Designing a minibinder for an ant dopamine N-acetyltransferase

A leucine on a strand of the target, dopamine N-acetyltransferase isoform X2 from Myrmicinae ants, sits at the heart of this site, between helices that offer further nonpolar surface. All structures and binding effects described here are computed, and none has been measured.

Target sequence, possibly a single domain: MSSSSSEDCLTVIDVPENRYEEALDHLRWNFFADEPLNNAVGLCSRGESQRELERHCLFTLKQGYSRMLVNKKGAIAGMALNGILKKGEREEAERRLDELKDEKFKTIFRLLYKLNDKIDLFTKYDVAELFECRILSVDADHRGKGLANILMADSVETAKNAGFKHALRLICMG

Starting binder: SLENLSPEEMRARLMPVLREEAARYREANGLPPDDNATDDEVEAAVAGMPMVAGDDFVPLPPDAYQ

Predicted structure:
């Protein structure tokens, strides 16, 4: 008898608002500790909340472009947190970062903002908004199956279906 | 003592992570290793990639998504 039948039938759906807390719990158990930058500085333990990271994730979820892989029972196997970056928002986010107390969170996000600021994509593509795939998180029990790439491809299609042309960050940095 | 890392100490912990991501990208796309890349070149190579918890993520060149 196969022990993996329910997990072999995964579908990608929108993250509904009434499941945002469940989504945050998935992130606490998987992304918050297991993401390599977070892990390298010991940002938090698996299952532990980190205030600034939760606020970042919830803000992104509320923008309405995030997607999740679910099994037949509806359990989350993985997530893509997708957001919209408007011209000028990165600079404001950088200023607000200096007001925070968590030095580990600040260091990671200063690095990410530095990396993303090297090319002015708003000018390059003459757009006021960019679709960003910010976070890919795969449940520890589902890793090694290519699910993060499936979620990334789905996120590109989500951007296209929403009318974003050349606005994915990965498109410009490859 | 890990709780009080300086920014330079934290960056030193982050650079090997970025180098591994850049190497993974190059391998996945058939590019030769670049053992002589500067820190700035590594950072440029991984700029714009999402934060990923999943060790099998293979970033693709931009034209693969267009």
């Amino acid at each position: 008898m196969s022990s993996s039948s329910s997990e072999d039938c995964l579908t990608v759906i929108d993250v509904p608002e009434n499941r945002y807390e469940e989504a945050l719990d998935h992130l606490r158990w998987n992304f918050f500790a297991d993401e390599p930058l977070n892990n390298a500085v010991g940002l938090c333990s698996r299952g532990e909340s980190q205030r600034e990271l939760e606020r970042h994730c919830l803000f992104t979820l509320k923008q309405g472009y995030s997607r999740m892989l679910v099994n037949k029972k509806g359990a989350i196997a993985g997530m893509a947190l997708n957001g919209i970056l408007k011209k000028g928002e990165r600079e404001e986010a950088e200023r607000r970062l200096d007001e925070l107390k968590d030095e580990k969170f600040k260091t990671i996000f200063r690095l990410l903002y530095k990396l993303n600021d090297k090319i002015d994509l708003f000018t390059k593509y003459d757009v006021a908004e960019l679709f960003e795939c910010r976070i890919l998180s795969v449940d520890a029990d589902h890793r090694g199956k290519g699910l993060a790439n499936i979620l990334m491809a789905d996120s590109v299609e989500t951007a296209k279906n929403a009318g974003f042309k050349h606005a994915l960050r990965l498109i410009c940095m490859g | 003592s890990l709780e009080n890392l300086s920014p330079e100490e934290m960056r030193a912990r982050l650079m090997p992570v970025l180098r591994e991501e850049a190497a993974r990208y190059r391998e996945a796309n058939g590019l030769p290793p670049d053992d002589n890349a500067t820190d700035d070149e590594v950072e440029a190579a991984v700029a714009g990639m999402p934060m990923v918890a999943g060790d099998d993520f293979v970033p693709l060149p931009p034209d693969a998504y267009q």

That leucine is Leu136, and the binder's short strand pairs with it backbone to backbone. Each round mutates the running best, initially the starting binder, and is compared with it.

1. Problem: Met10, in the binder's first helix, rests on target Val41, Glu103, Lys104 and Thr107. What does M10I do? Solution: The mutation is predicted to be tolerated, with no real gain, and the running best stands. Ile10 keeps the same partners in a shifted pose, so this patch seems to accept a branched nonpolar side chain too.

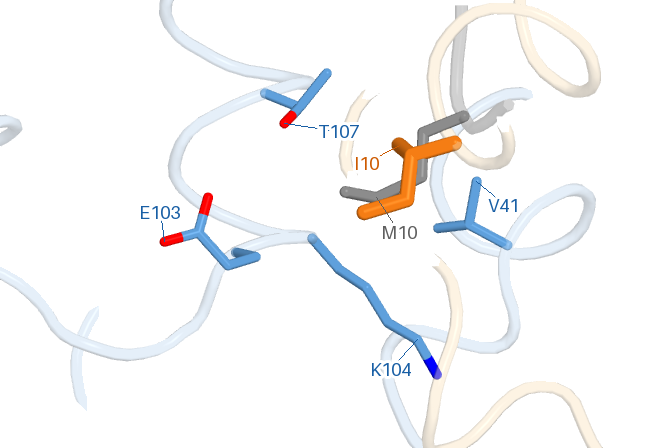
M10I beside target Val41, Glu103, Lys104 and Thr107, with the old side chain gray, the new one orange and target residues blue. Dashes in these pictures mark polar contacts in a single prediction; a bond that most other predictions lack is treated as absent in the text.

2. Problem: In the binder's second helix, Glu43 forms a salt bridge with target Lys114 and touches Leu115, while Ala45 grazes Met173. Loop residue Met49 has no steady partner. What follows from E43M, A45L and M49W? Solution: The trio is predicted to stabilize the complex and becomes the running best. Met43 gives up the salt bridge but stays on Leu115, Leu45 makes no lasting contact, and Trp49 forms a backbone hydrogen bond with target Ile171. Methionine may suit the leucine better than a charge does, but no mutation can be credited alone.

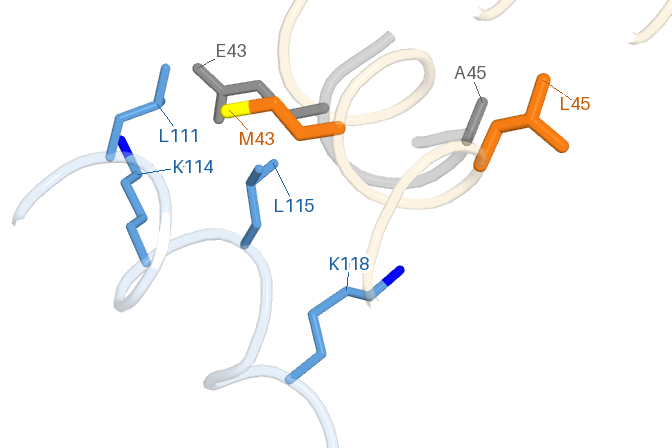
E43M and A45L near target Leu111, Lys114, Leu115 and Lys118.

3. Problem: Binder Val17, in the first helix, covers target Pro36 and Leu37. In the loops, Ala47 touches target Leu115 and Val58 hydrogen-bonds to Asn149 through backbone. How do V17W, A47T and V58Q fare? Solution: The design is far less likely to bind, by the model, and is dropped. No reliable pose emerges, so crowding by tryptophan is only one possible cause.

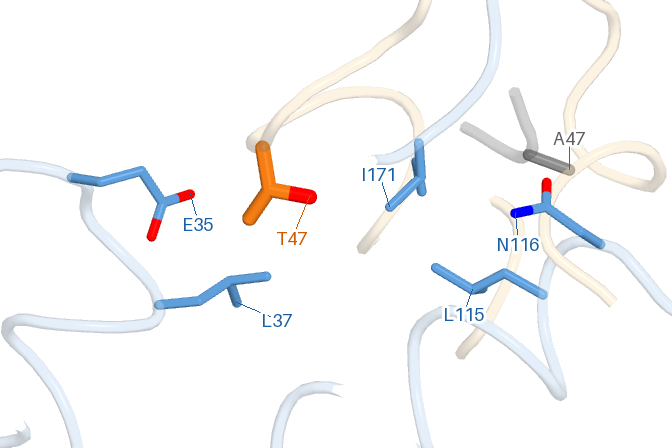
A47T, laid onto the earlier pose, near target Glu35, Leu37, Leu115, Asn116 and Ile171.

4. Problem: Binder Met43 lies on target Leu115, and loop residue Phe57 nestles among target Leu136, Ala148, Asn149 and Met152. What happens with M43G and F57M? Solution: The predicted effect is negative, and the pair is discarded. Gly43 hardly reaches Leu115, and Met57 loses Asn149. Both reduce nonpolar bulk, and glycine may also loosen the helix.

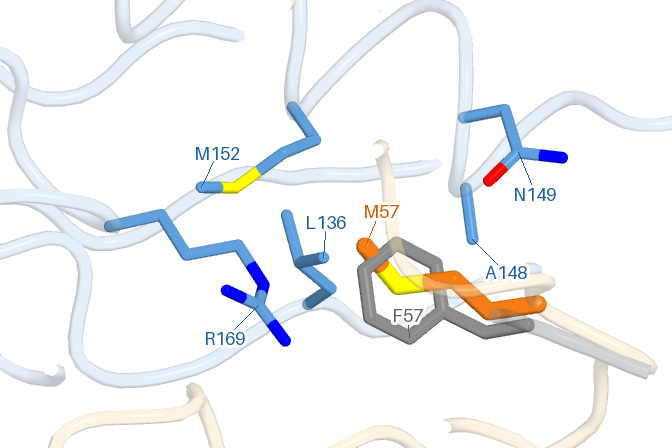
F57M among target Leu136, Ala148, Asn149, Met152 and Arg169.

5. Problem: What does F57L alone do where binder Phe57 meets target Leu136, Ala148, Asn149 and Met152? Solution: It is predicted to destabilize the complex greatly and is not kept. Leu57 has the same partners, yet binder Pro50 slips off target Cys133 and Arg134. The broad aromatic ring probably fills this hollow and steadies the nearby strand in a way leucine cannot.

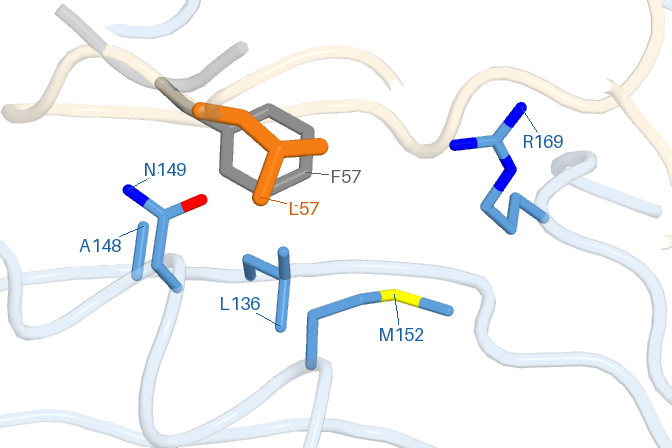
F57L among target Leu136, Ala148, Asn149, Met152 and Arg169.

6. Problem: Pro50, just before the binder's strand, sits against target Cys133, Arg134 and Leu136. What is the effect of P50F? Solution: The model finds it severely damaging, so proline stays. The pose shifts, taking Phe50 to target Ala167 and Arg169 and pulling binder Met51 off Phe31 and Glu35. Proline's compact, rigid ring likely sets up the strand pairing.

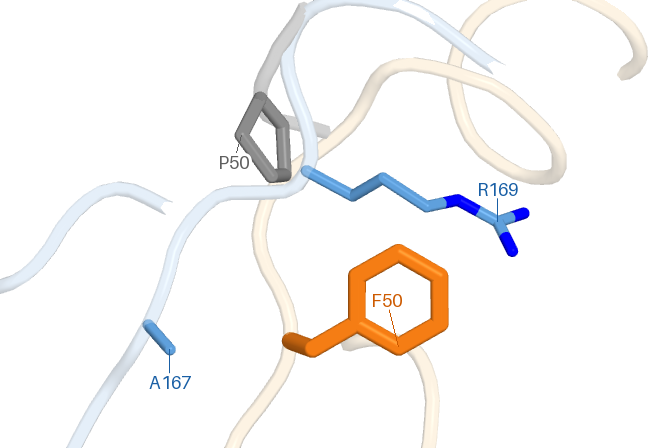
P50F near target Ala167 and Arg169, with the old binder laid onto the new pose.

7. Problem: Binder Pro7, in the first helix, grazes target Thr107, and Trp49 bonds to the Ile171 backbone. Strand residue Ala53 tucks against target Phe31, Asp34 and Glu35 while pairing with Leu136 and Val138. What do P7Y, W49L and A53W bring? Solution: The predicted effect is strongly negative, and all are dropped. The model finds no dependable pose. Tryptophan plausibly overfills the space around Ala53, though that mutation is not tested alone.

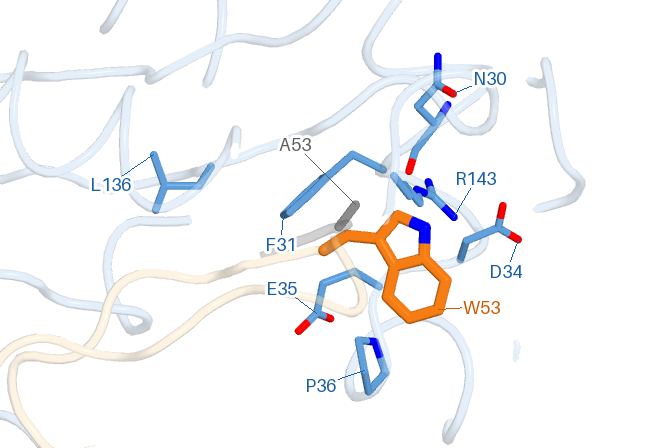
A53W near target Asn30, Phe31, Asp34, Glu35, Pro36, Leu136 and Arg143.

8. Problem: Arg13, in the binder's first helix, leans on target Ala40. What changes with R13N? Solution: Predicted binding is about the same, and arginine remains. Asn13 still touches Ala40 and hydrogen-bonds to its backbone, suggesting that a positive charge is unnecessary here.

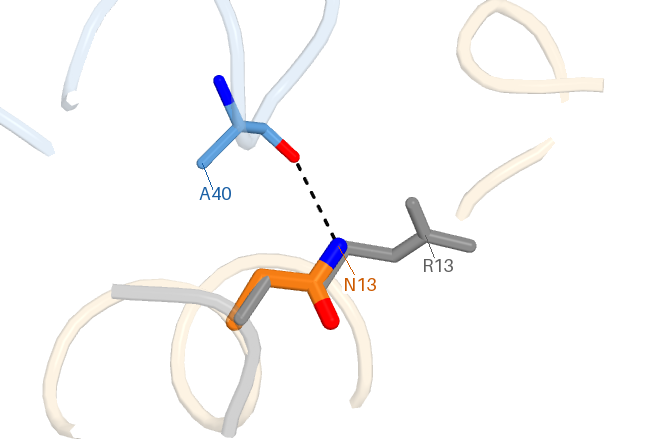
R13N beside target Ala40.

9. Problem: In the binder's loops, Gly48 makes a backbone hydrogen bond to target Asn116, and Pro59 has no steady partner. How do G48L and P59D compare? Solution: They are predicted to destabilize the complex and are set aside. The binder adopts a different pose in which neither new residue holds the target. Replacing glycine and proline may change the shapes these loops prefer.

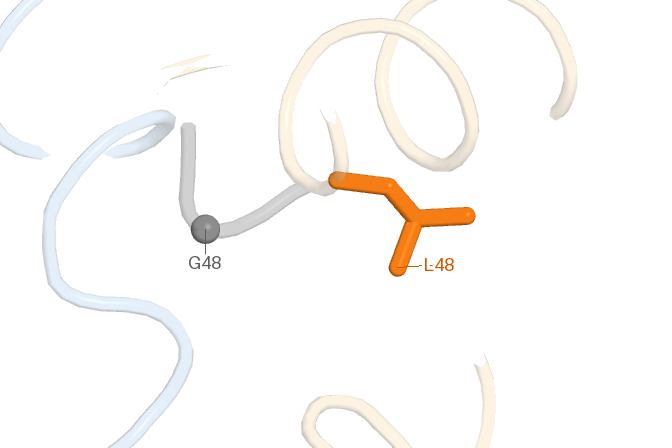
G48L, with the old binder laid onto the new pose and no target residue close enough to draw.

10. Problem: Binder Met10 covers target Val41, Glu103, Lys104 and Thr107; its helical neighbor Leu14 covers Leu37, Val41, Ile108 and Leu111; and Phe57 fills the hollow by Leu136. What comes of M10L, L14V and F57M? Solution: Binding becomes much less likely, by the model, and the running best stands. In a shifted pose, Leu10 keeps its partners, Val14 loses Val41 and Ile108, and Met57 only brushes Asn149. Shrinking two nonpolar anchors together is the likely cost.

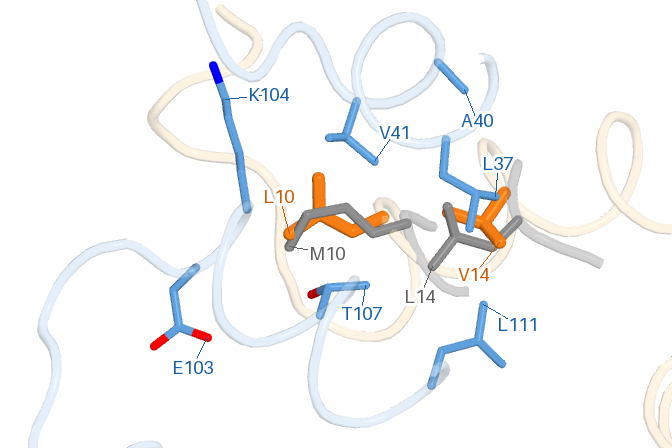
L14V and M10L near target Leu37, Ala40, Val41, Glu103, Lys104, Thr107 and Leu111.

11. Problem: Glu21, in the binder's first helix, lies near the similarly charged target Glu35, and strand residue Val52 touches Leu136. What do E21K and V52A do? Solution: The pair is predicted to be advantageous and becomes the running best. Lys21 has no steady partner, and Ala52 only skims its surroundings, while binder Ala47 gains target Met173 and Tyr65 gains Leu170. Relief of charge repulsion is a plausible reason, though the mutations are not separated.

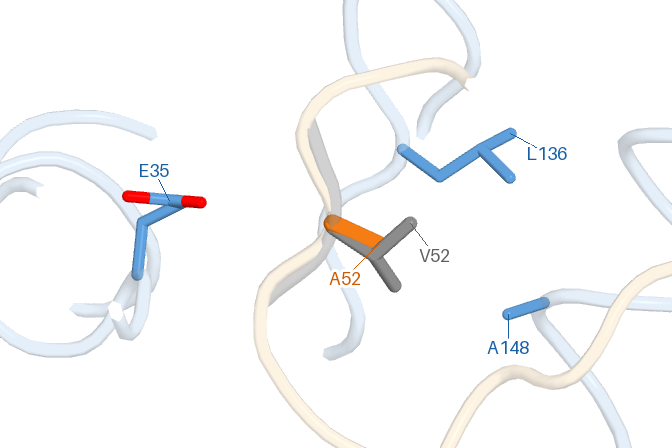
V52A near target Glu35, Leu136 and Ala148.

12. Problem: Binder Gly48 bonds through its backbone to target Asn116. What is the effect of G48F alone? Solution: The mutation is predicted to be damaging, so glycine stays. Phe48 reaches target Leu115, Asn116 and Met173, but the hydrogen bond disappears and binder Ala47 leaves Met173. As with leucine in round 9, a large side chain seems to disturb a close backbone approach.

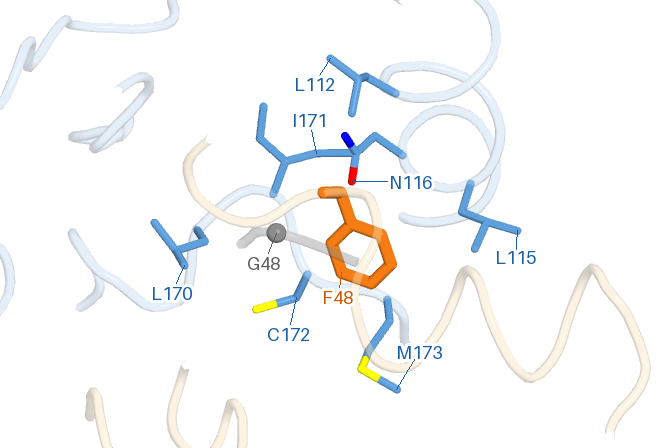
G48F among target Leu112, Leu115, Asn116, Leu170, Ile171, Cys172 and Met173.

13. Problem: Binder Val58 now only brushes target Asn149. What happens with V58A? Solution: A large destabilization is predicted, and valine is retained. Ala58 brushes Asn149 too, so local contacts do not explain the result. Binder Ala47, Trp49 and Pro62 lose target Met173, Leu170 and Ile171 respectively, hinting that valine supports the binder's own shape.

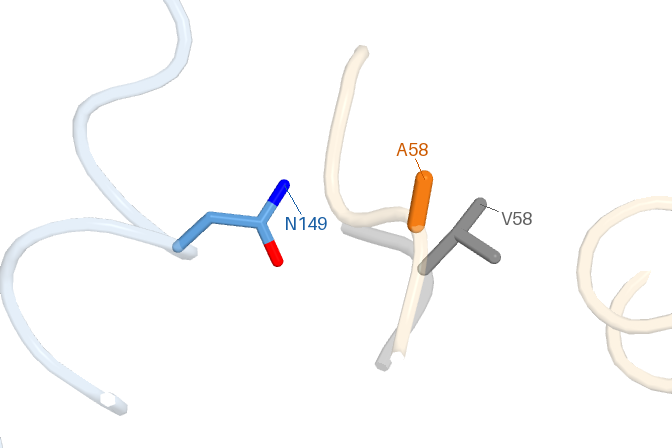
V58A beside target Asn149.

14. Problem: Binder Ala52 skims target Phe31, Glu35, Pro36 and Leu136. How does A52T fare? Solution: The predicted effect is neutral, and alanine stays. Thr52 rests on Leu136, as valine did, so this strand position appears to accept several small side chains.

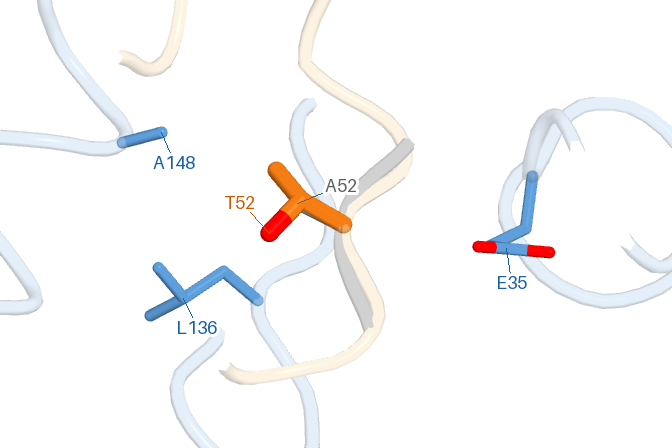
A52T near target Glu35, Leu136 and Ala148.

15. Problem: Pro16, within the binder's first helix, has no steady target contact. What does P16E do? Solution: The predicted effect is positive, giving a new running best. Glu16 has no steady partner either, but binder Leu14 gains target Thr107, Pro50 gains Met152, Ala52 settles on Leu136, and Arg11 is no longer close to the positive Lys114. Proline interrupts helical hydrogen bonding, so removing it may let the helix sit better.

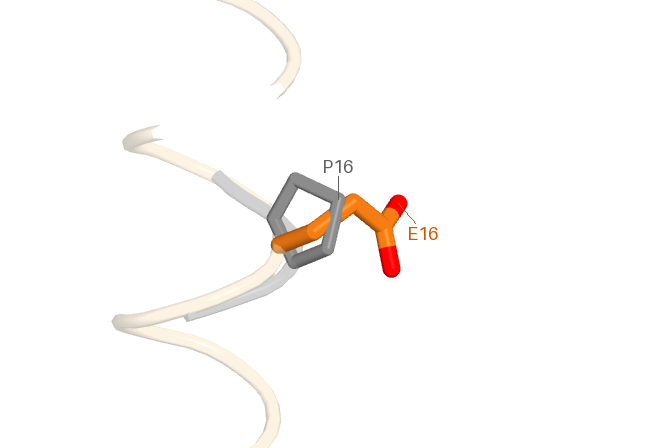
P16E, with no target residue close enough to draw.

16. Problem: Binder Arg11, in the first helix, grazes target Thr107. In the loops, Trp49 lies on target Leu170 and Gly54 grazes Arg143. What follows from R11M, W49F and G54L? Solution: The set is predicted to be highly damaging and is dropped. Met11 and Phe49 make only glancing contacts, while a shifted pose carries Leu54 to the target surface around Val156 and Lys165, and the Gly48 bond to target Asn116 is lost. The strand's end may need glycine, but the blame cannot be assigned.

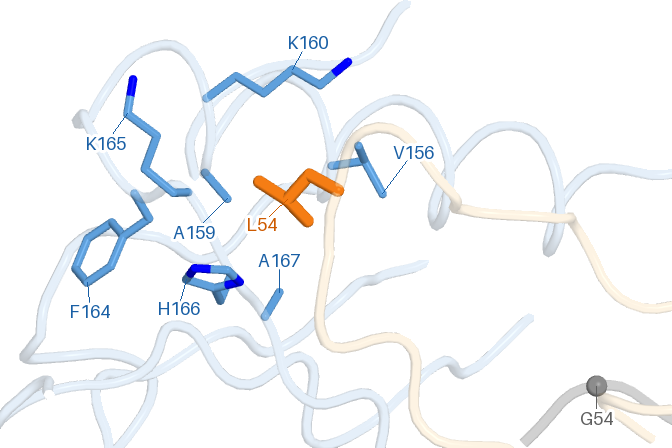
G54L near target Val156, Ala159, Lys160, Phe164, Lys165, His166 and Ala167, with the old binder laid onto the new pose.

17. Problem: Binder Leu14 covers target Leu37, Val41, Thr107, Ile108 and Leu111; Val17 covers Pro36 and Leu37; and Ala47 touches Leu115 and Met173. What do L14F, V17I and A47G bring? Solution: By the model, this design is far less likely to bind, and it is discarded. Phe14 and Ile17 keep their partners, but Gly47 hardly reaches Leu115, and binder Leu2, Leu5 and Arg13 lose contacts. Extra bulk may lift the helix while glycine weakens the loop.

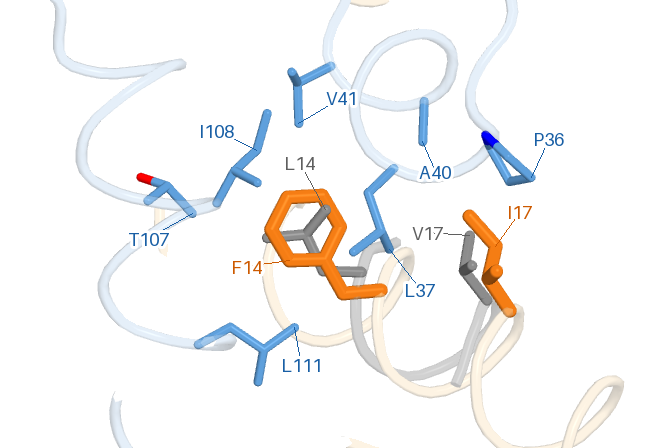
L14F and V17I near target Pro36, Leu37, Ala40, Val41, Thr107, Ile108 and Leu111.

The overall best comes from round 15 and carries P16E, E21K, E43M, A45L, M49W and V52A. It is predicted to bind far better than the start, with a confidently modelled interface.

Final binder: SLENLSPEEMRARLMEVLREKAARYREANGLPPDDNATDDEVMALVAGWPMAAGDDFVPLPPDAYQ

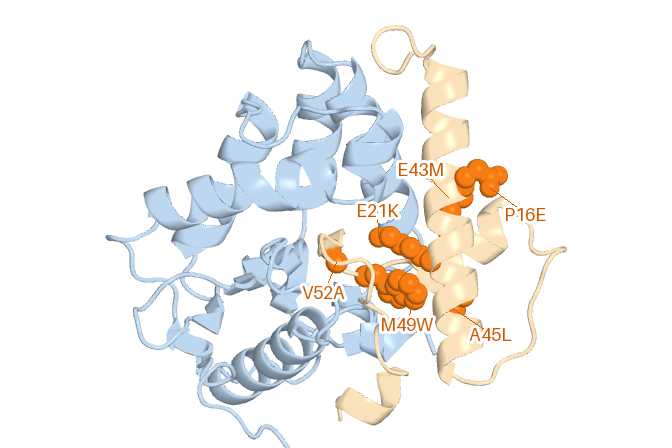
The final complex, with the target pale blue, the binder pale orange and side chains that differ from the start as orange spheres.

The predictions favor a binder strand paired with target Arg134, Leu136 and Val138, with Pro50 leading in, Met51 against target Phe31 and Leu112, and small residues at binder positions 52 and 53. They favor aromatic Phe57 between target Leu136 and Met152, supported by Val58, and Gly48 at target Asn116. Medium nonpolar side chains at binder positions 10, 14 and 17 suit the patch around target Leu37, Val41 and Leu111, while Met43 and Ala47 cover Leu115. On this computed evidence, avoid bulk at binder positions 48 and 50, smaller residues at 57 and 58, and a proline at 16. Less certainly, avoid enlarging binder positions 53 and 54, resizing Leu14, or placing negative charge near target Glu35.